# A minibinder against a rosid NAD(P)H dehydrogenase (quinone)

The starting design was a 64-residue minibinder that laid its first β-strand alongside a strand near the end of the target chain, a sequence from a rosid NAD(P)H dehydrogenase (quinone).

Target sequence: MEAAVASKPVIKVAAICGSLRKASNNRGLIRTALELTKESIAGIQMEYIDISPLPMLDTDLEVDGKFPPAVEAFRQKILESDSILFASPEYNFSLTAPLKNALDWASRPPNVWADKAAAIVTSGKV

Starting binder: MYITVTLFLFTKNGIDNIYTFVFDDDDDDEVVIILVQYDKETGEIRFKILKKENGKIKIKEITR

Modelled complex:
Amino acid sequence: MEAAVASKPVIKVAAICGSLRKASNNRGLIRTALELTKESIAGIQMEYIDISPLPMLDTDLEVDGKFPPAVEAFRQKILESDSILFASPEYNFSLTAPLKNALDWASRPPNVWADKAAAIVTSGKV
Amino acid sequence: MYITVTLFLFTKNGIDNIYTFVFDDDDDDEVVIILVQYDKETGEIRFKILKKENGKIKIKEITR
Repeated sequence: MEAAVASKPVIKVAAICGSLRKASNNRGLIRTALELTKESIAGIQMEYIDISPLPMLDTDLEVDGKFPPAVEAFRQKILESDSILFASPEYNFSLTAPLKNALDWASRPPNVWADKAAAIVTSGKV
Repeated sequence: MYITVTLFLFTKNGIDNIYTFVFDDDDDDEVVIILVQYDKETGEIRFKILKKENGKIKIKEITR
């Protein structure tokens, strides 16, 4: 039980990988981040958010003003987070298709990304 | 191999880039980035950067 008065609350970080491949280096970076924050950093709680269940963006999937269940679950997790860590390769000098899709779904009004600090980490060859 | 990190803030209408930096890859370096918080009252953004070097955790905080 913790009383956080005018001090640091627990900071929730959503960790998102732009590659759907389990063996990608970007999934490894996320795994390492989860381990290090759990073991070594007080006041930070990081959760991996899987984007593989998201359907490809299609507004015909919004029925009676509701998003698909997987999209709603994703948007709620983003809404509850304080910051975002993305680990993703570049694809065609831009975001991967799965990552762009996640960004677009959660940006549908109301935009649940707004006012969150984020980092994107990419790995590349020298 | 290298790791590129871009720190940014999601705004209501877009993205504000804050900082970009590059880490050289070597055998002992792992880079882990944790974004902590945007304080809407002060406009302050705090980032914590974790790096594992030689089996030890190094933490650097960046404030904007």

Binder residues Y2, T4, T6, F8 and F10 formed a ladder of backbone hydrogen bonds running from target G124 back to D115. The binder's F8 and F10 rings both lay against target F86, while its later strands and loops met target I11, L36, I41, L85 and D115. All structures and binding verdicts here were computed, and none was tested by experiment. Each step mutated the parent sequence, meaning the best design up to that point.

## The fourth strand and the loop before it

Step 1, K40M/F47W/L50I, gave a poorer predicted binder. The binder's K40 had rested against target D115, and methionine found no lasting partner. Binder W47 settled on target A117, and I50 kept the leucine's contact with target I41. Removing a positive charge beside an aspartate may have been the cost, but the three mutations were not separated. None was kept.

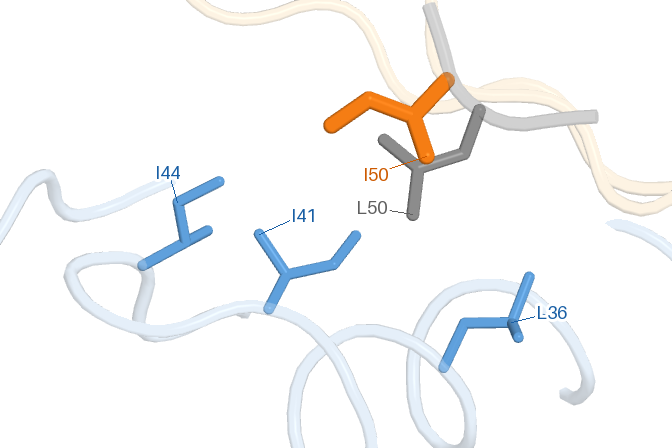
L50I beside target L36, I41 and I44, with the old side chain gray, the new one orange and target residues blue. Dashes in these pictures mark polar contacts in a single prediction; the discussion ignores those that don't recur across predictions.

In step 2, V36L/Q37P made a better predicted binder, which became the parent sequence. Binder P37 retained the glutamine's contact with target I11 and added D82, while L36, like the valine before it, only grazed the target. Elsewhere, binder E30 reached target T32, and binder K52 met target L36 and formed a salt bridge with E39. The altered loop may have seated the binder more closely against that helix.

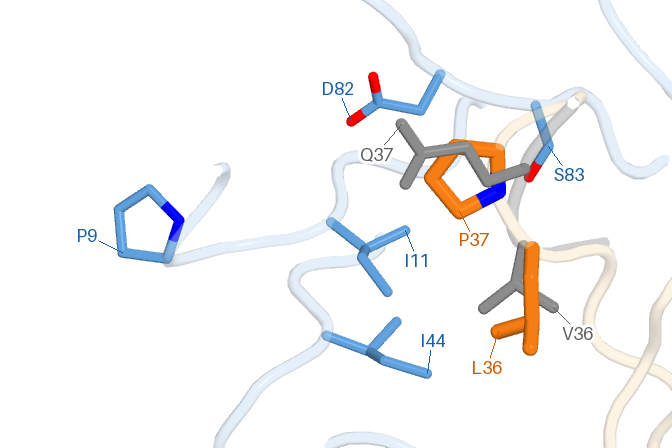
V36L/Q37P with target P9, I11, I44, D82 and S83.

## The first and third strands

Y2L, in step 3, left predicted binding about the same, and the parent sequence stood. Leucine made the same backbone hydrogen bond to target G124 as tyrosine had, which suggested that the aromatic ring mattered little.

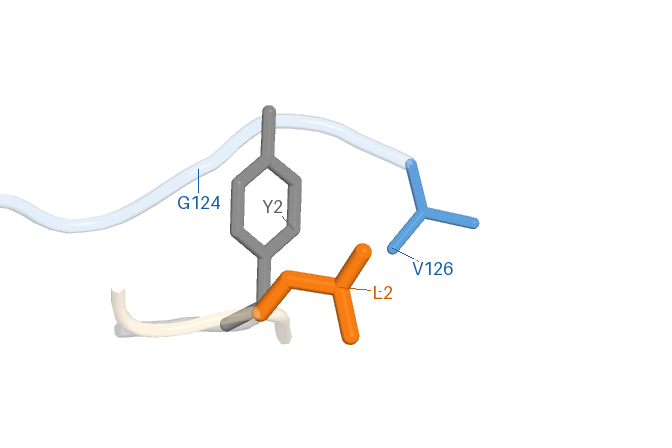
Y2L next to target G124 and V126.

Step 4 introduced L35P, and the result was a better predicted binder. The proline preserved a backbone hydrogen bond to target S83 and the packing against A117, A118 and A119, and it added packing against target S83 and L85. Binder I45 and F47 also closed onto that run of alanines, although binder I57 left target L36. A compact ring that restricts the backbone probably suited this surface of mostly small side chains. P35 was carried forward.

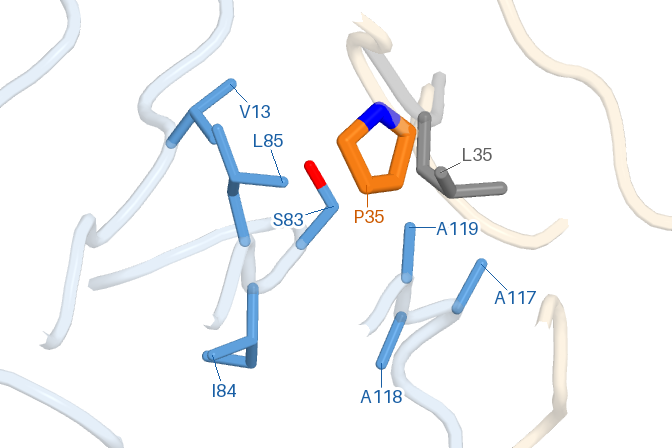
L35P among target residues including S83, L85, A117, A118 and A119.

With M1Q/L7K/L9A, step 5 produced a poorer predicted binder and was discarded. Binder L7 had leaned on target A119, and binder L9 on target D115 and K116; lysine and alanine made only glancing contact. Binder position 1 was peripheral in either form. Binder F8 also came away from target I120, so thinner packing along the paired strand was a plausible cause.

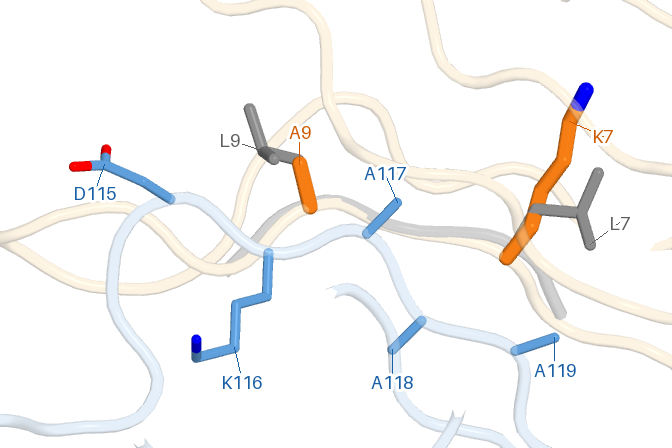
L7K and L9A along target D115, K116, A117, A118 and A119.

Step 6 combined Y2L/I33V/L50Y and yielded a better predicted binder, the new parent sequence. Binder V33 sat against target A119, which isoleucine had merely brushed. Binder Y50 held target I41 but gave up L36. Binder L2 lacked the hydrogen bond to target G124 in this model, while its neighbour I3 gained target L29 and S123. Since Y2L alone had been neutral, the benefit probably involved one or both of the other mutations.

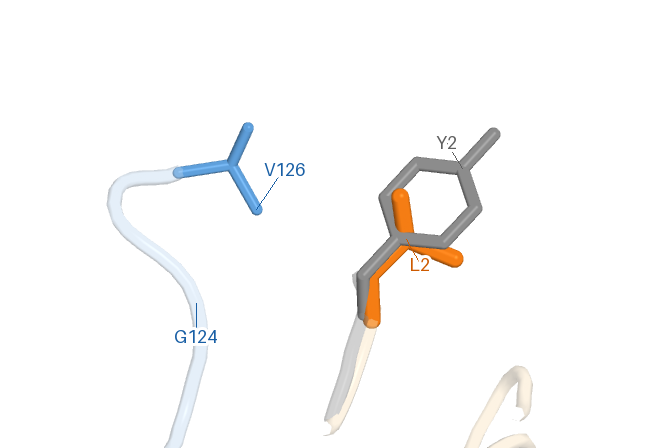
The Y2L mutation of step 6, with target G124 and V126.

## The loops near target D115 and the second strand

K12Y/P37V/K40E made step 7 a far poorer predicted binder, and it was dropped. Binder K40 had formed a salt bridge with target D115, and glutamate replaced that attraction with two neighbouring negative charges. Binder V37 still reached target I11 but lost D82, whereas binder Y12 kept the backbone hydrogen bond to target N111. Repulsion was the most obvious suspect, though losing the proline could have contributed.

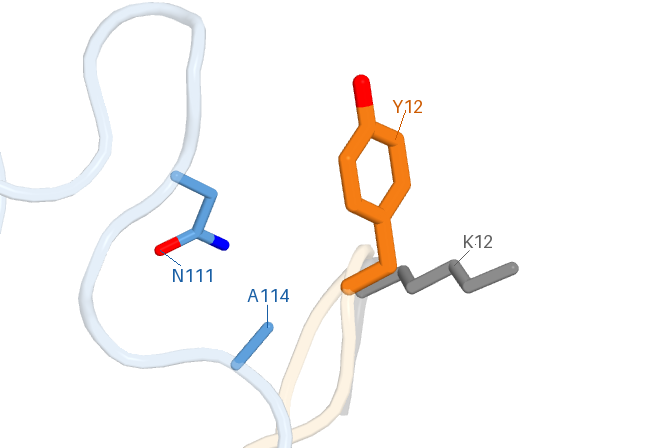
K12Y near target N111 and A114.

Step 8 tried L2M/Y38E/R46D, a far poorer predicted binder than the parent sequence, which was retained. Binder Y38 had lain against target D115, and E38 put a carboxylate close to that aspartate. Binder M2 recovered the hydrogen bond to target G124 and touched V126, while binder position 46 had no stable contact before or after. As in step 7, the result was consistent with target D115 tolerating acidic neighbours badly.

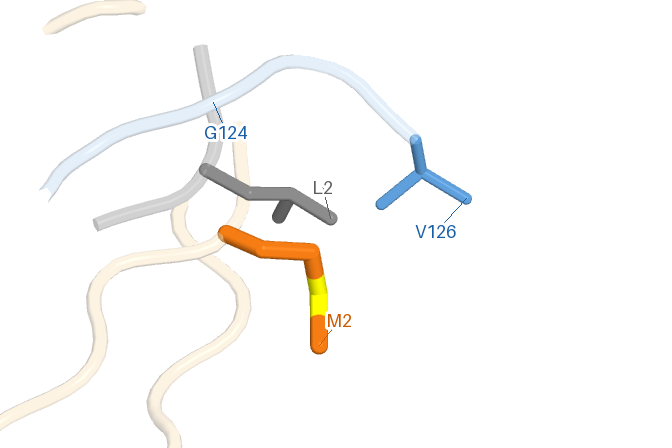
L2M beside target G124 and V126.

After Y19E in step 9, the design was neither a better nor a poorer predicted binder, and the mutation was not adopted. Neither residue at this second-strand position engaged the target steadily, which presumably explained why an added negative charge was tolerated here.

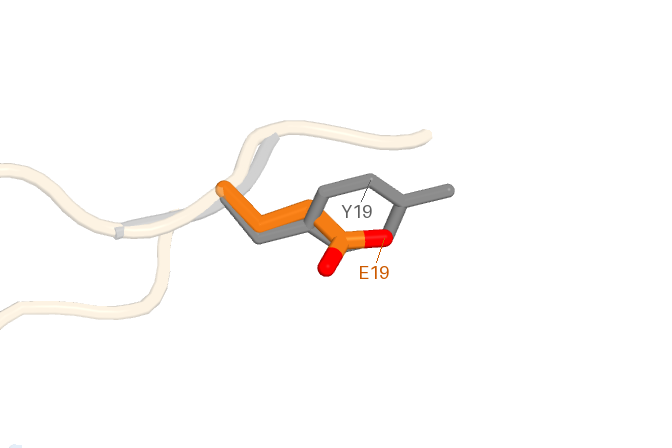
Y19E, with no target residue near enough to be drawn.

## The paired strand and its flanking contacts

Step 10, L9Y/P35I/P37F, was a far poorer predicted binder and went no further. Binder I35 lost the proline's hydrogen bond to target S83 and its seat on A117 through A119, meeting target I41 and I44 instead. Binder F37 kept target I11 without D82, and binder Y9 kept the leucine's partners while adding target A117. With binder V31 and V33 newly against the target helix, the pose appeared to have shifted, perhaps because both prolines were gone.

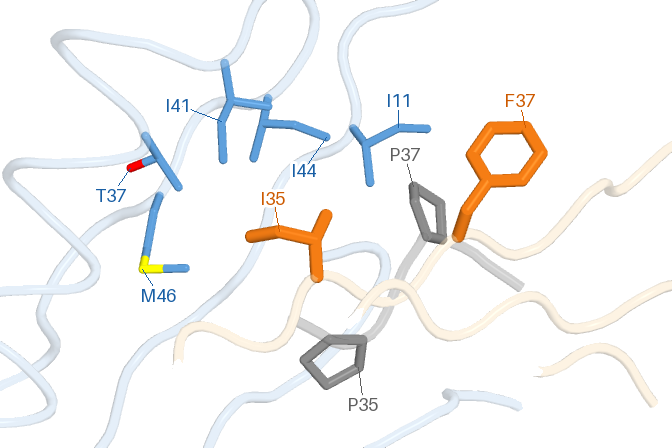
P35I/P37F with target I11, T37, I41, I44 and M46, the old binder superimposed on the new pose.

A poorer predicted binder came from F8L/V32A/K48L in step 11, so the parent sequence stayed. Binder L8 maintained the backbone pairing with target A118 but no longer reached F86 or A119. Binder V32 had covered target T32, A33 and L36, of which alanine retained only A33. Binder L48 just skimmed target I44. Shrinking either hydrophobic side chain, at binder position 8 or 32, could have accounted for the decline.

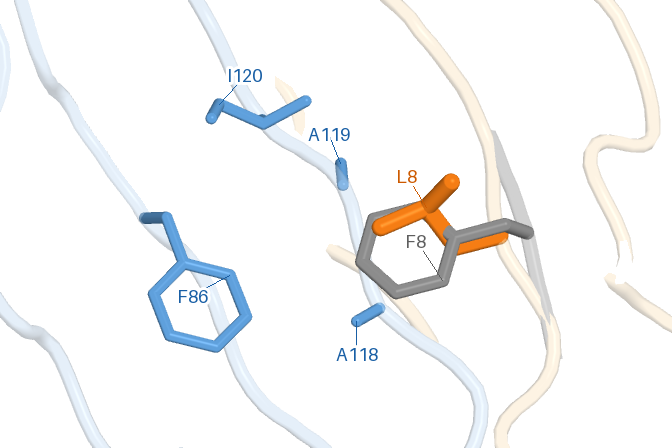
F8L with target F86, A118, A119 and I120.

Step 12 made the single mutation L7I and gave a poorer predicted binder, which was set aside. Isoleucine actually sat more firmly on target A119 than leucine had. However, binder F8 and V33 both lost that alanine, and binder F47 lost target A117. The β-branched side chain may have displaced its neighbours, but other contacts formed as well, so the structure offered no clear explanation.

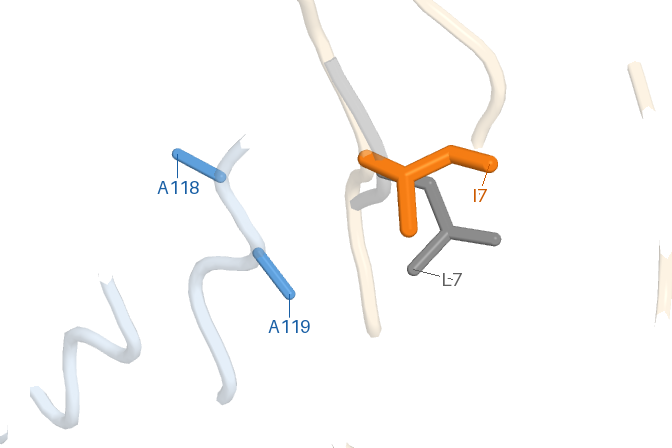
L7I beside target A118 and A119.

In step 13, K12W/V33L/P37A resulted in a far poorer predicted binder and was rejected. Binder A37 lost both target I11 and D82, and binder L33 had only a loose hold on target A119. Binder W12 preserved the backbone hydrogen bond to target N111. Every replacement of binder P37 so far had accompanied a large decline, suggesting that it shaped the loop, although it was never mutated alone.

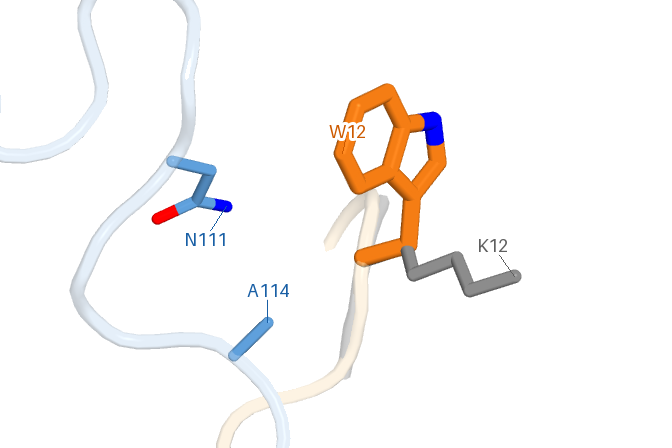
K12W near target N111 and A114.

Step 14 brought in K12P/N17Y/D25L and gave a better predicted binder; all three mutations entered the parent sequence. Binder P12 kept the hydrogen bond to target N111, as tyrosine and tryptophan had, and also rested on target A114. Binder Y17 and L25 made no persistent contact. Elsewhere, binder T6 gained packing on target I120, and binder P35 lost target A119. The new proline, which may have stiffened its loop, was the likeliest contributor, but it was not tested separately.

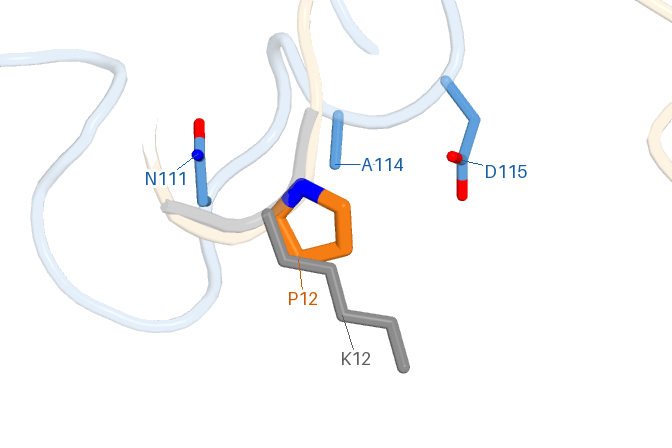
K12P with target N111, A114 and D115.

## The hydrophobic patch around target F86

F8W/Y38K/K52I, in step 15, made a poorer predicted binder and was not kept. Binder W8 retained target F86 and I120 and extended to L103, but stopped packing against A118 and A119. Binder K38 formed a salt bridge with target D115 while binder K40 lost its own, so one ion pair merely replaced another. Binder I52 gave up a faint contact with target L36. Either the bulkier ring or the rearranged loop contacts might have been responsible.

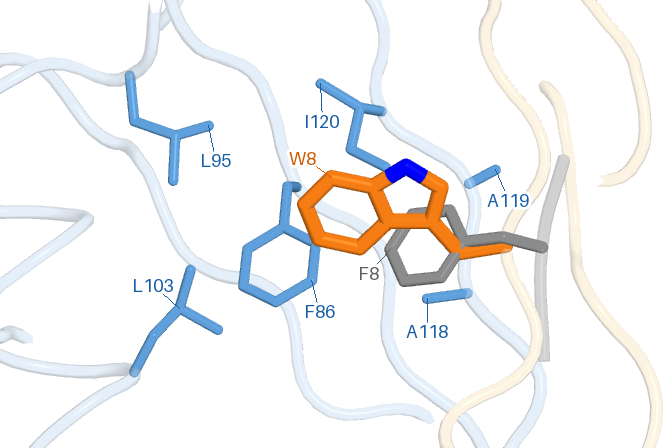
F8W among target F86, L95, L103, A118, A119 and I120.

Step 16 tested F8T alone, and the design was a poorer predicted binder, leaving the parent sequence in place. Threonine kept the strand pairing, still touched target I120 and even added a hydrogen bond to the backbone of target A118. It lost the ring's packing on target F86, A118 and A119, and binder L9 came off target D115 and K116. The extra polar bond apparently could not make up for the missing hydrophobic surface.

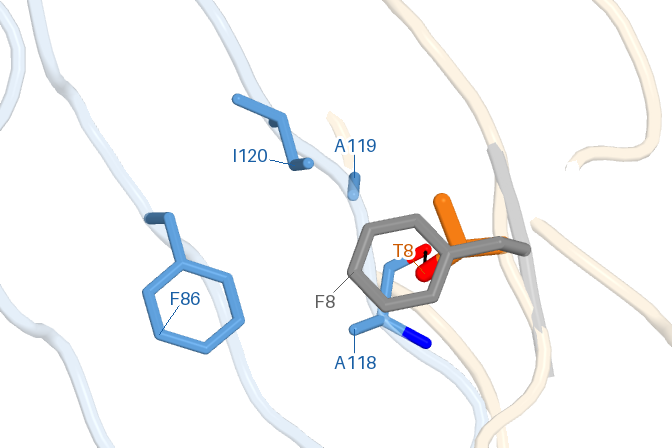
F8T with target F86, A118, A119 and I120.

## The whole interface

The best design was that of step 14, a far better predicted binder than the start, with a confidently modelled interface. It carried Y2L/K12P/N17Y/D25L/I33V/L35P/V36L/Q37P/L50Y.

Final binder: MLITVTLFLFTPNGIDYIYTFVFDLDDDDEVVVIPLPYDKETGEIRFKIYKKENGKIKIKEITR

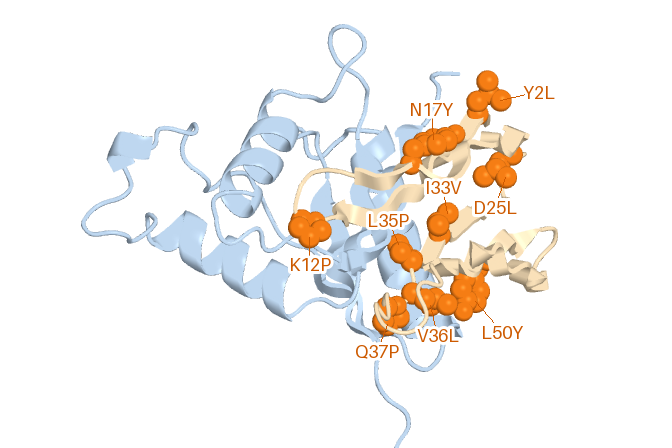
The final complex, with the target pale blue, the binder pale orange and side chains that differ from the start as orange spheres.

The predictions favored a binder that paired its backbone with the target's D115 to G124 stretch through positions 2, 4, 6, 8 and 10, with phenylalanines at 8 and 10 covering target F86. Leucine was preferred at binder positions 7 and 9. Compact nonpolar residues suited the third strand: binder V32 against the target helix, V33 against target A119, and especially P35 against target S83, A117 and A118. In the binder's loops, the favored set was proline at 12 and 37, with Y38 and a positively charged K40 beside target D115.

The predictions argued against acidic residues near target D115, replacing binder P35 or P37, making binder F8 smaller or larger, and putting isoleucine at binder position 7. Single mutations supported the preferences for binder L7, F8 and P35; the rest were inferred from combined mutations and modelled contacts.